Tuning a nanobody against ribosomal protein uL23

The starting design was a 112-residue nanobody modelled against uL23, a large ribosomal subunit protein from Methylococcales, with all three CDR loops touching the target. All structures and binding effects here were computed rather than measured. Positions run sequentially along each chain, without antibody numbering.

Target: MKKLDYTRVVLGTVVSEKSMRINELNKQIVLKVDKRSTKSCIKNAVEKLFEVKVKSVHVLNMTGKTKRAGRVLRKKPDWKKAYIILQPGYDIDFTG

Starting nanobody: EVQLVESGGGLVQAGGSLRLSCVASGIDLRNRNVAWYRQPPGNERDWVATILFKNIEYADSVKGRFTVSRDNAKNTLYLQMNSLEPEDTATYYCWDAFDGIWGQGTLVTVSS

Co-folded model of the target and the binder:
Amino acid sequence: MKKLDYTRVVLGTVVSEKSMRINELNKQIVLKVDKRSTKSCIKNAVEKLFEVKVKSVHVLNMTGKTKRAGRVLRKKPDWKKAYIILQPGYDIDFTG
Amino acid sequence: EVQLVESGGGLVQAGGSLRLSCVASGIDLRNRNVAWYRQPPGNERDWVATILFKNIEYADSVKGRFTVSRDNAKNTLYLQMNSLEPEDTATYYCWDAFDGIWGQGTLVTVSS
């Protein structure tokens, strides 16, 4: 995983009404991840970065939207949404 | 509009210190993978350090000499560089991995 090492896999949390509800109901964590990452790559990155054990990873590919940047149209990069469930006894504190 | 603006670069003697700042506007650095990169003259950009929530990772070449911190209230990322070496000479960039946004960079020159 040298070129797509674990520090570049997880891009941040997805914060929305839906992602907050999913966390409350199912204890699922919703992350934005590099589109080239696999489920196993994501699992390894999350486990190493946050020192937890991951029970499951589910992914959804997301198309980057086009946005205006001054006089130029620019397509945002495609990305992958990851739904993570941790093994019992593990938690990640995303609040600052 | 989304911007990352680096500052704090300059000329420093070997063994010296500098603190770089990266001020973000239009985005919130709190929940994002944010990193420092550097580009030595005539070379590719090299990863320096990454902060994501409480997790901070450093390249081996800077570990123990550089420290990353984030001030969430000021929406600012810092890079404290100590024990600087001529090999640390580069343009330093902050990078928001979440949206793929680079700052304009700040030049650090370390003279021997």

In CDR1, N31 and N33 made backbone hydrogen bonds with target strand residues T13 and L11. CDR2 covered a largely hydrophobic patch including target V10, L49, F50 and F94, while F98 in CDR3 lay against target L11, G12 and K32. Every swap below was in the nanobody, made on the best design so far, the baseline.

The first variant combined N to D at position 33, E to R at 57 and D to T at 99. N33 also hydrogen-bonded to the backbone of target T7 and V10, E57 bonded to target Y6, and D99 grazed target K32. The swaps presumably made binding far inferior to the baseline. No reliable pose emerged, and the blame could not be divided.

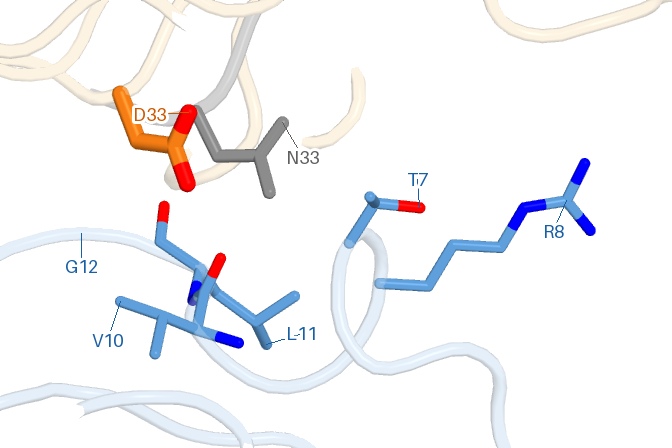
N to D at 33 near target T7, V10 and L11, with the old side chain gray, the new one orange and the target blue. Only one of the repeated predictions is pictured each time, with dashes for its possible hydrogen bonds; the text counts only contacts that most of the models share.

N to E at position 33 changed only that backbone-bonding asparagine. The predicted effect was strongly unfavorable, again without a trustworthy pose. An amide can donate hydrogen bonds to backbone carbonyls, whereas glutamate and aspartate normally cannot, which probably mattered here.

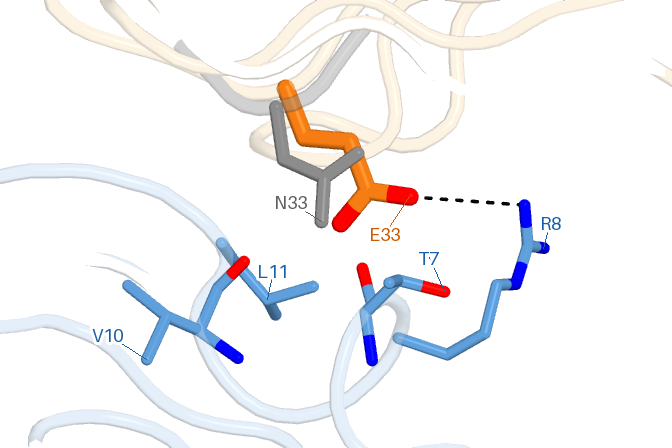
N to E at 33 beside target T7, R8, V10 and L11.

Next came E to T at position 57 with D to Q at 99, replacing the contacts to target Y6, T7 and K32. In silico, affinity declined. The pose shifted: T57 bonded to the backbone of target L49, Q99 found no steady partner, and nanobody F53 left target F50. Threonine may have been too short to hold Y6, though neither swap was isolated.

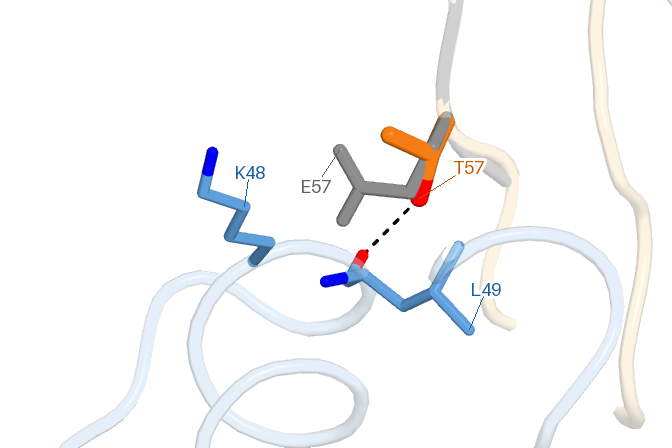
E to T at 57 near target K48 and L49, with the old binder superimposed on the new pose.

R to Y at position 32 was paired with D to S at 99. R32 had only brushed target L11 and G12, and D99 target K32. The interface was likely about as good as the baseline's, which stayed. Y32 packed against target K32 and the nanobody gained contacts with target K3 and L4, but F98 lost its G12 contact and K32 hydrogen bond, perhaps cancelling the gains.

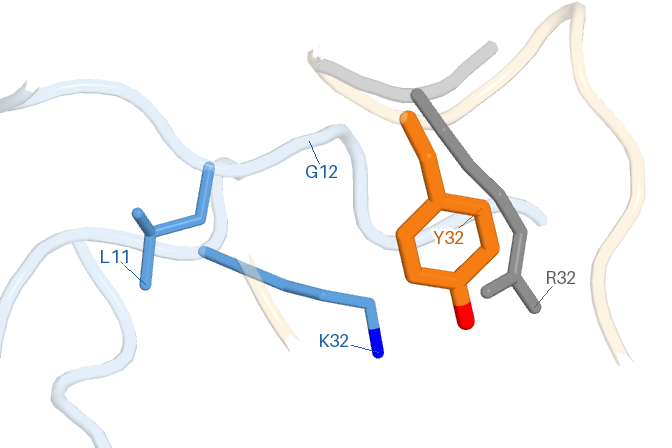
R to Y at 32 with target L11, G12 and K32.

L to Y at position 52 came with A to T at 97. L52 had rested on target V10, and A97 had skimmed target L11. Binding was presumably far inferior, with no dependable pose. A hydroxyl in the greasy patch or crowding near L11 could have been responsible.

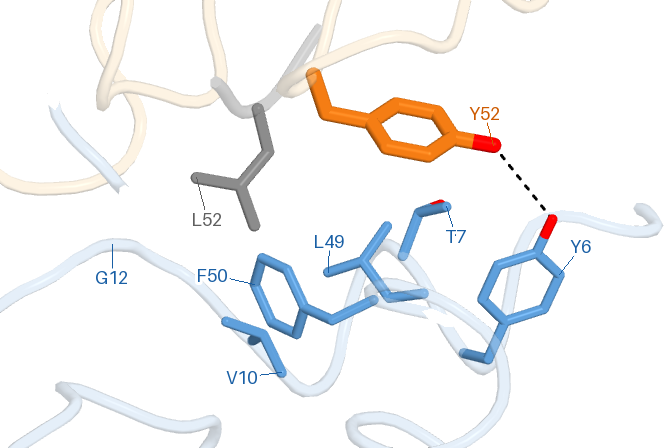
L to Y at 52 among target residues including V10, L49 and F50.

Another variant took T to M at position 50, F to Q at 53 and F to Q at 98. T50 had grazed target T7, F53 had covered target T13, F50 and F94, and F98 lay on the L11 strand. The computed effect was very unfavorable, and no convincing pose formed. Making two hydrophobic contacts polar was a plausible cause, although methionine may have contributed.

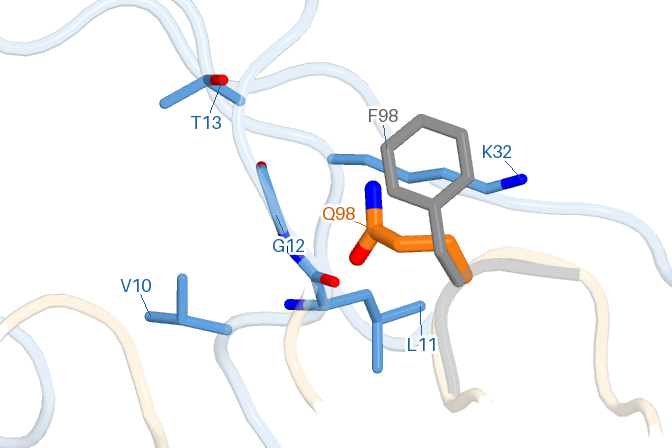
F to Q at 98 near target L11, G12 and K32, with the variant overlaid on the earlier pose.

T to A at position 50, L to F at 52 and F to L at 53 altered the residues facing target T7, V10 and the F50/F94 pair. In silico, affinity was on par with the baseline, so none was kept. A50 lost steady contact, F52 added target G12 and F50, and L53 held both phenylalanines but left T13. The patch seemed to tolerate reshuffled hydrophobic bulk.

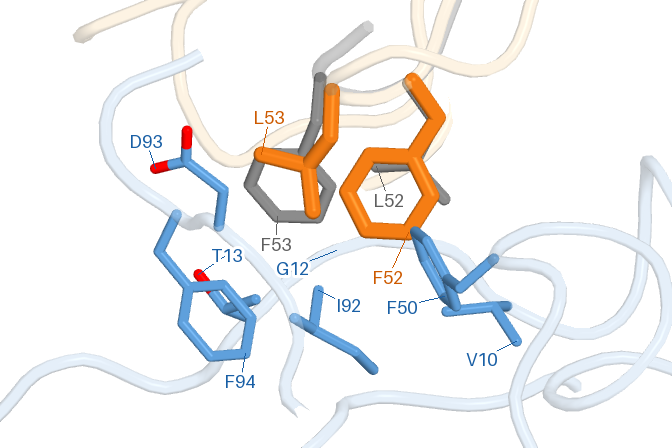
L to F at 52 and F to L at 53 around target V10, F50 and F94.

K to N at position 54 replaced a lysine in marginal contact with target D93. The interface was likely equal to the baseline's, and lysine stayed. N54 had no steady partner, suggesting that this contact contributed little at that stage.

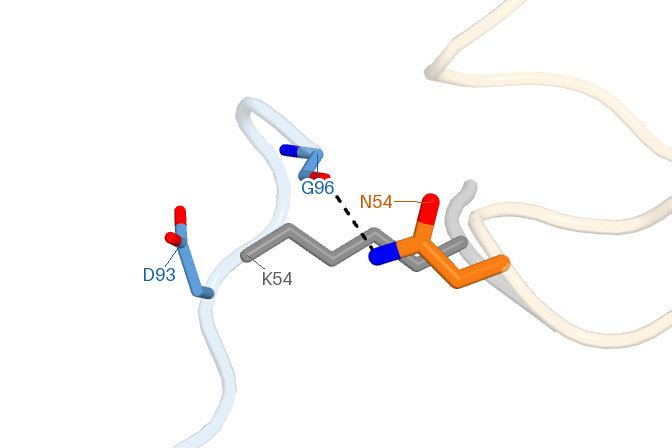
K to N at 54 near target D93 and G96.

F to V at position 53 shrank the side chain covering target T13, F50 and F94. This presumably made the binder superior, and it became the baseline. V53 kept both phenylalanines, while nanobody N31 now packed against T13. Leucine had also vacated T13 without a net gain, albeit alongside other swaps, so valine's compact, branched shape may have fitted particularly well.

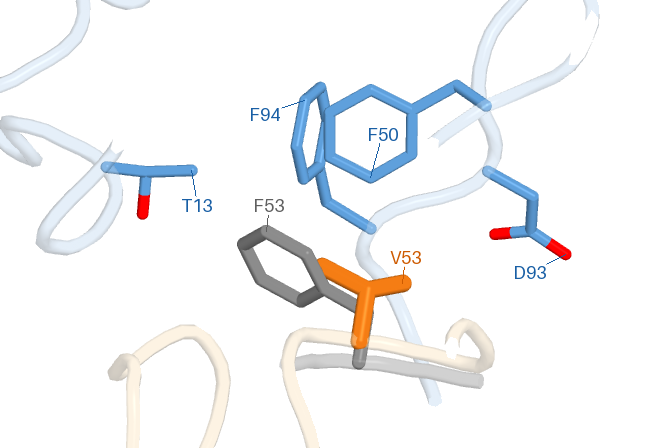
F to V at 53 with target T13, F50, D93 and F94.

R to H at position 32 came with N to S at 55. R32 was still at the fringe of target L11 and G12, while N55 touched target L49 and now bonded to its backbone. The predicted effect was favorable, and both swaps were carried forward. The new residues made the same contacts as the old, leaving the gain unexplained.

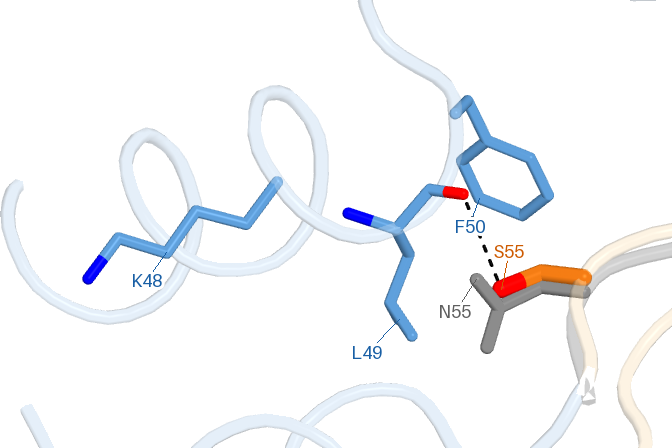
N to S at 55 beside target K48, L49 and F50.

The next variant had N to Y at position 31, V to T at 34 and G to D at 100. Only N31 had steadily touched the target, at T13. In silico, affinity improved, and all three entered the baseline. Y31 kept the backbone bond and reached target V15, nanobody S55 picked up target F50, and T34 and D100 made no steady contact. Ring packing on valine may have helped, but tyrosine was not tested alone.

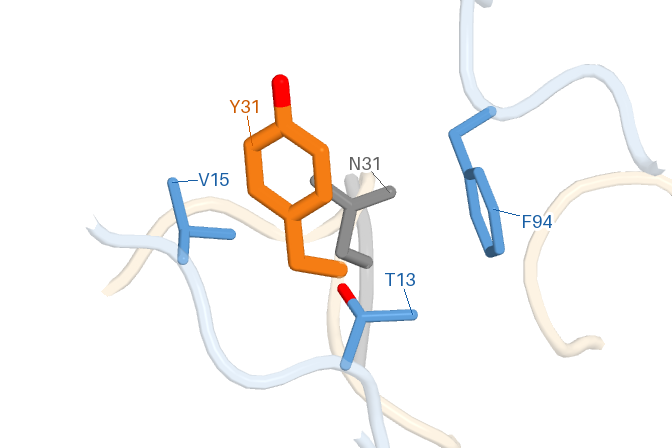
N to Y at 31 with target T13, V15 and F94.

E to K at position 57 reversed the charge of the residue that bonded to target Y6 and lay against Y6 and T7. The interface was likely worse. K57 touched only target L49, and its amine presumably could not replace glutamate as an acceptor for the tyrosine hydroxyl.

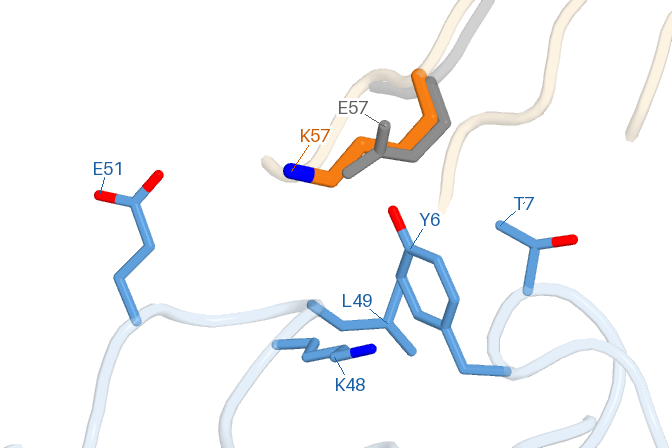
E to K at 57 near target Y6, T7 and L49.

E to I at position 57 put a hydrocarbon in that same hydrogen-bonding spot. Binding was presumably inferior to the baseline. I57 still packed against target Y6 and T7 but lacked the bond, suggesting that packing alone was insufficient.

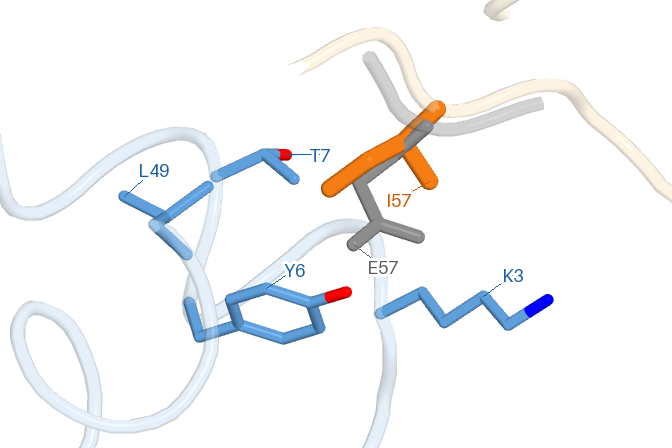
E to I at 57 with target K3, Y6, T7 and L49.

N to S at position 33 shortened the residue bonded to target T7, V10 and L11. The computed effect was unfavorable. S33 kept its backbone bond and packing with L11 but lost the other two bonds, and nanobody S55 slipped off target F50. Serine probably lacked asparagine's reach.

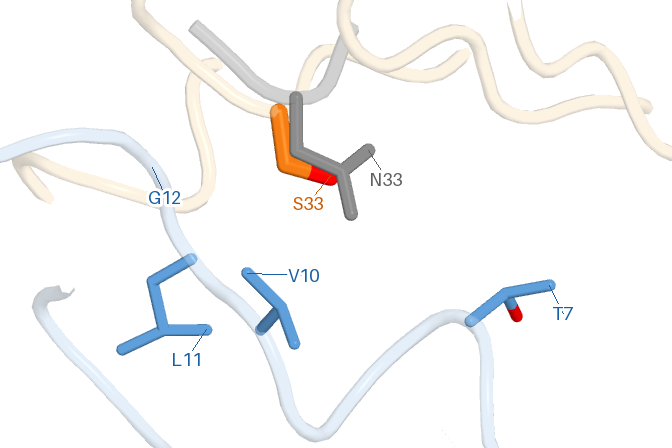
N to S at 33 beside target T7, V10, L11 and G12.

S to M at position 55 replaced a residue bonded to the backbone of target L49 and touching L49 and F50. In silico, affinity declined. M55 packed against target T7 and L49 without the bond, and nanobody K54 lost a salt bridge it had by then formed with target D93. The site apparently preferred a small hydrogen-bonding side chain.

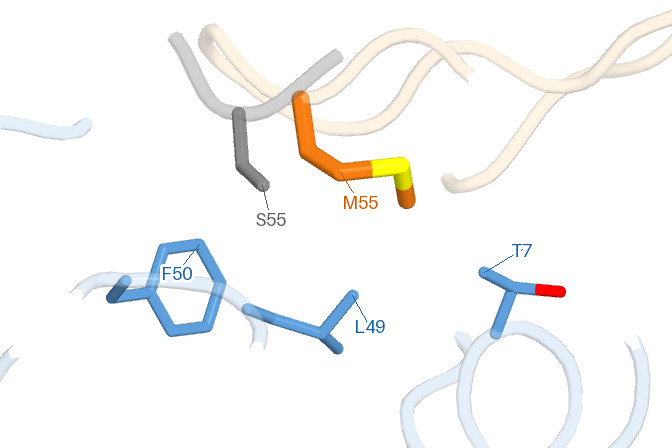
S to M at 55 with target T7, L49 and F50.

Y to E at position 31 replaced the ring lying on target V15. The interface was likely far worse. E31 retained the T13 backbone bond and V15 contact, but nanobody F98 lost target G12 and its bond to K32, despite new CDR3 contacts with target K76 and W79. A charge beside hydrophobic V15 may have been costly, though the contacts did not fully explain so large a drop.

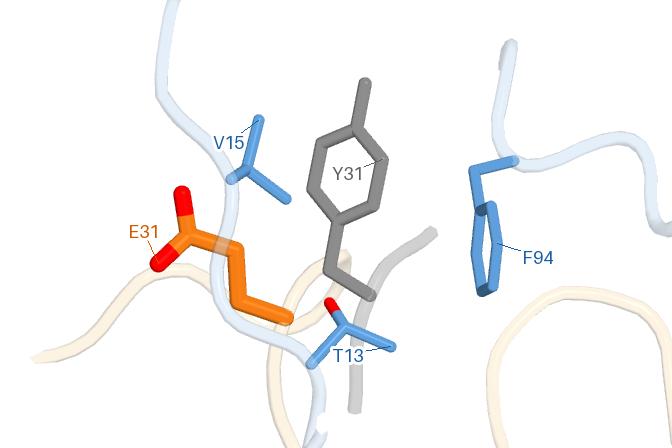
Y to E at 31 near target T13, V15 and F94.

The best design overall carried Y31, H32, T34, V53, S55 and D100. It was predicted to bind far better than the start, with moderate confidence in its interface, which also included framework hydrogen bonds from Y37 to target R8 and N72 to the backbone of target G96.

Final nanobody: EVQLVESGGGLVQAGGSLRLSCVASGIDLRYHNTAWYRQPPGNERDWVATILVKSIEYADSVKGRFTVSRDNAKNTLYLQMNSLEPEDTATYYCWDAFDDIWGQGTLVTVSS

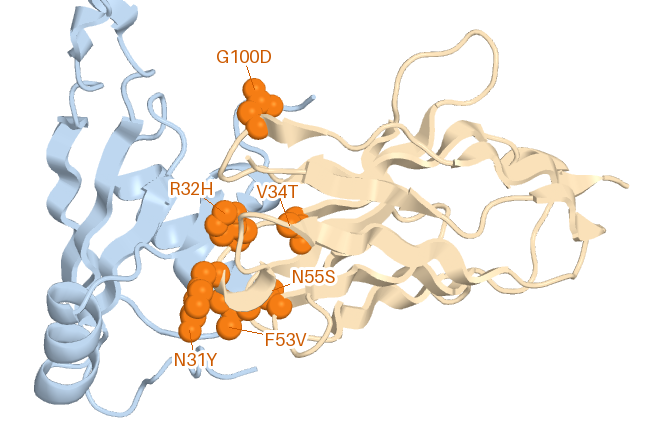
The final complex, with the target pale blue, the nanobody pale orange and changed side chains as orange spheres.

For this target, the predictions favored a nanobody that paired its backbone with the L11 to T13 strand, with asparagine at 33 bonding to the target backbone and tyrosine at 31 on target V15. They favored hydrophobic residues at 52 and 53 over target V10, F50 and F94, particularly valine at 53, a small polar residue at 55 for the L49 backbone, and glutamate at 57 for target Y6. F98 was present in every improved design, though never changed alone. They argued against acids at 31 or 33, and against giving up the hydrogen bonds at 33, 55 or 57, even when packing remained.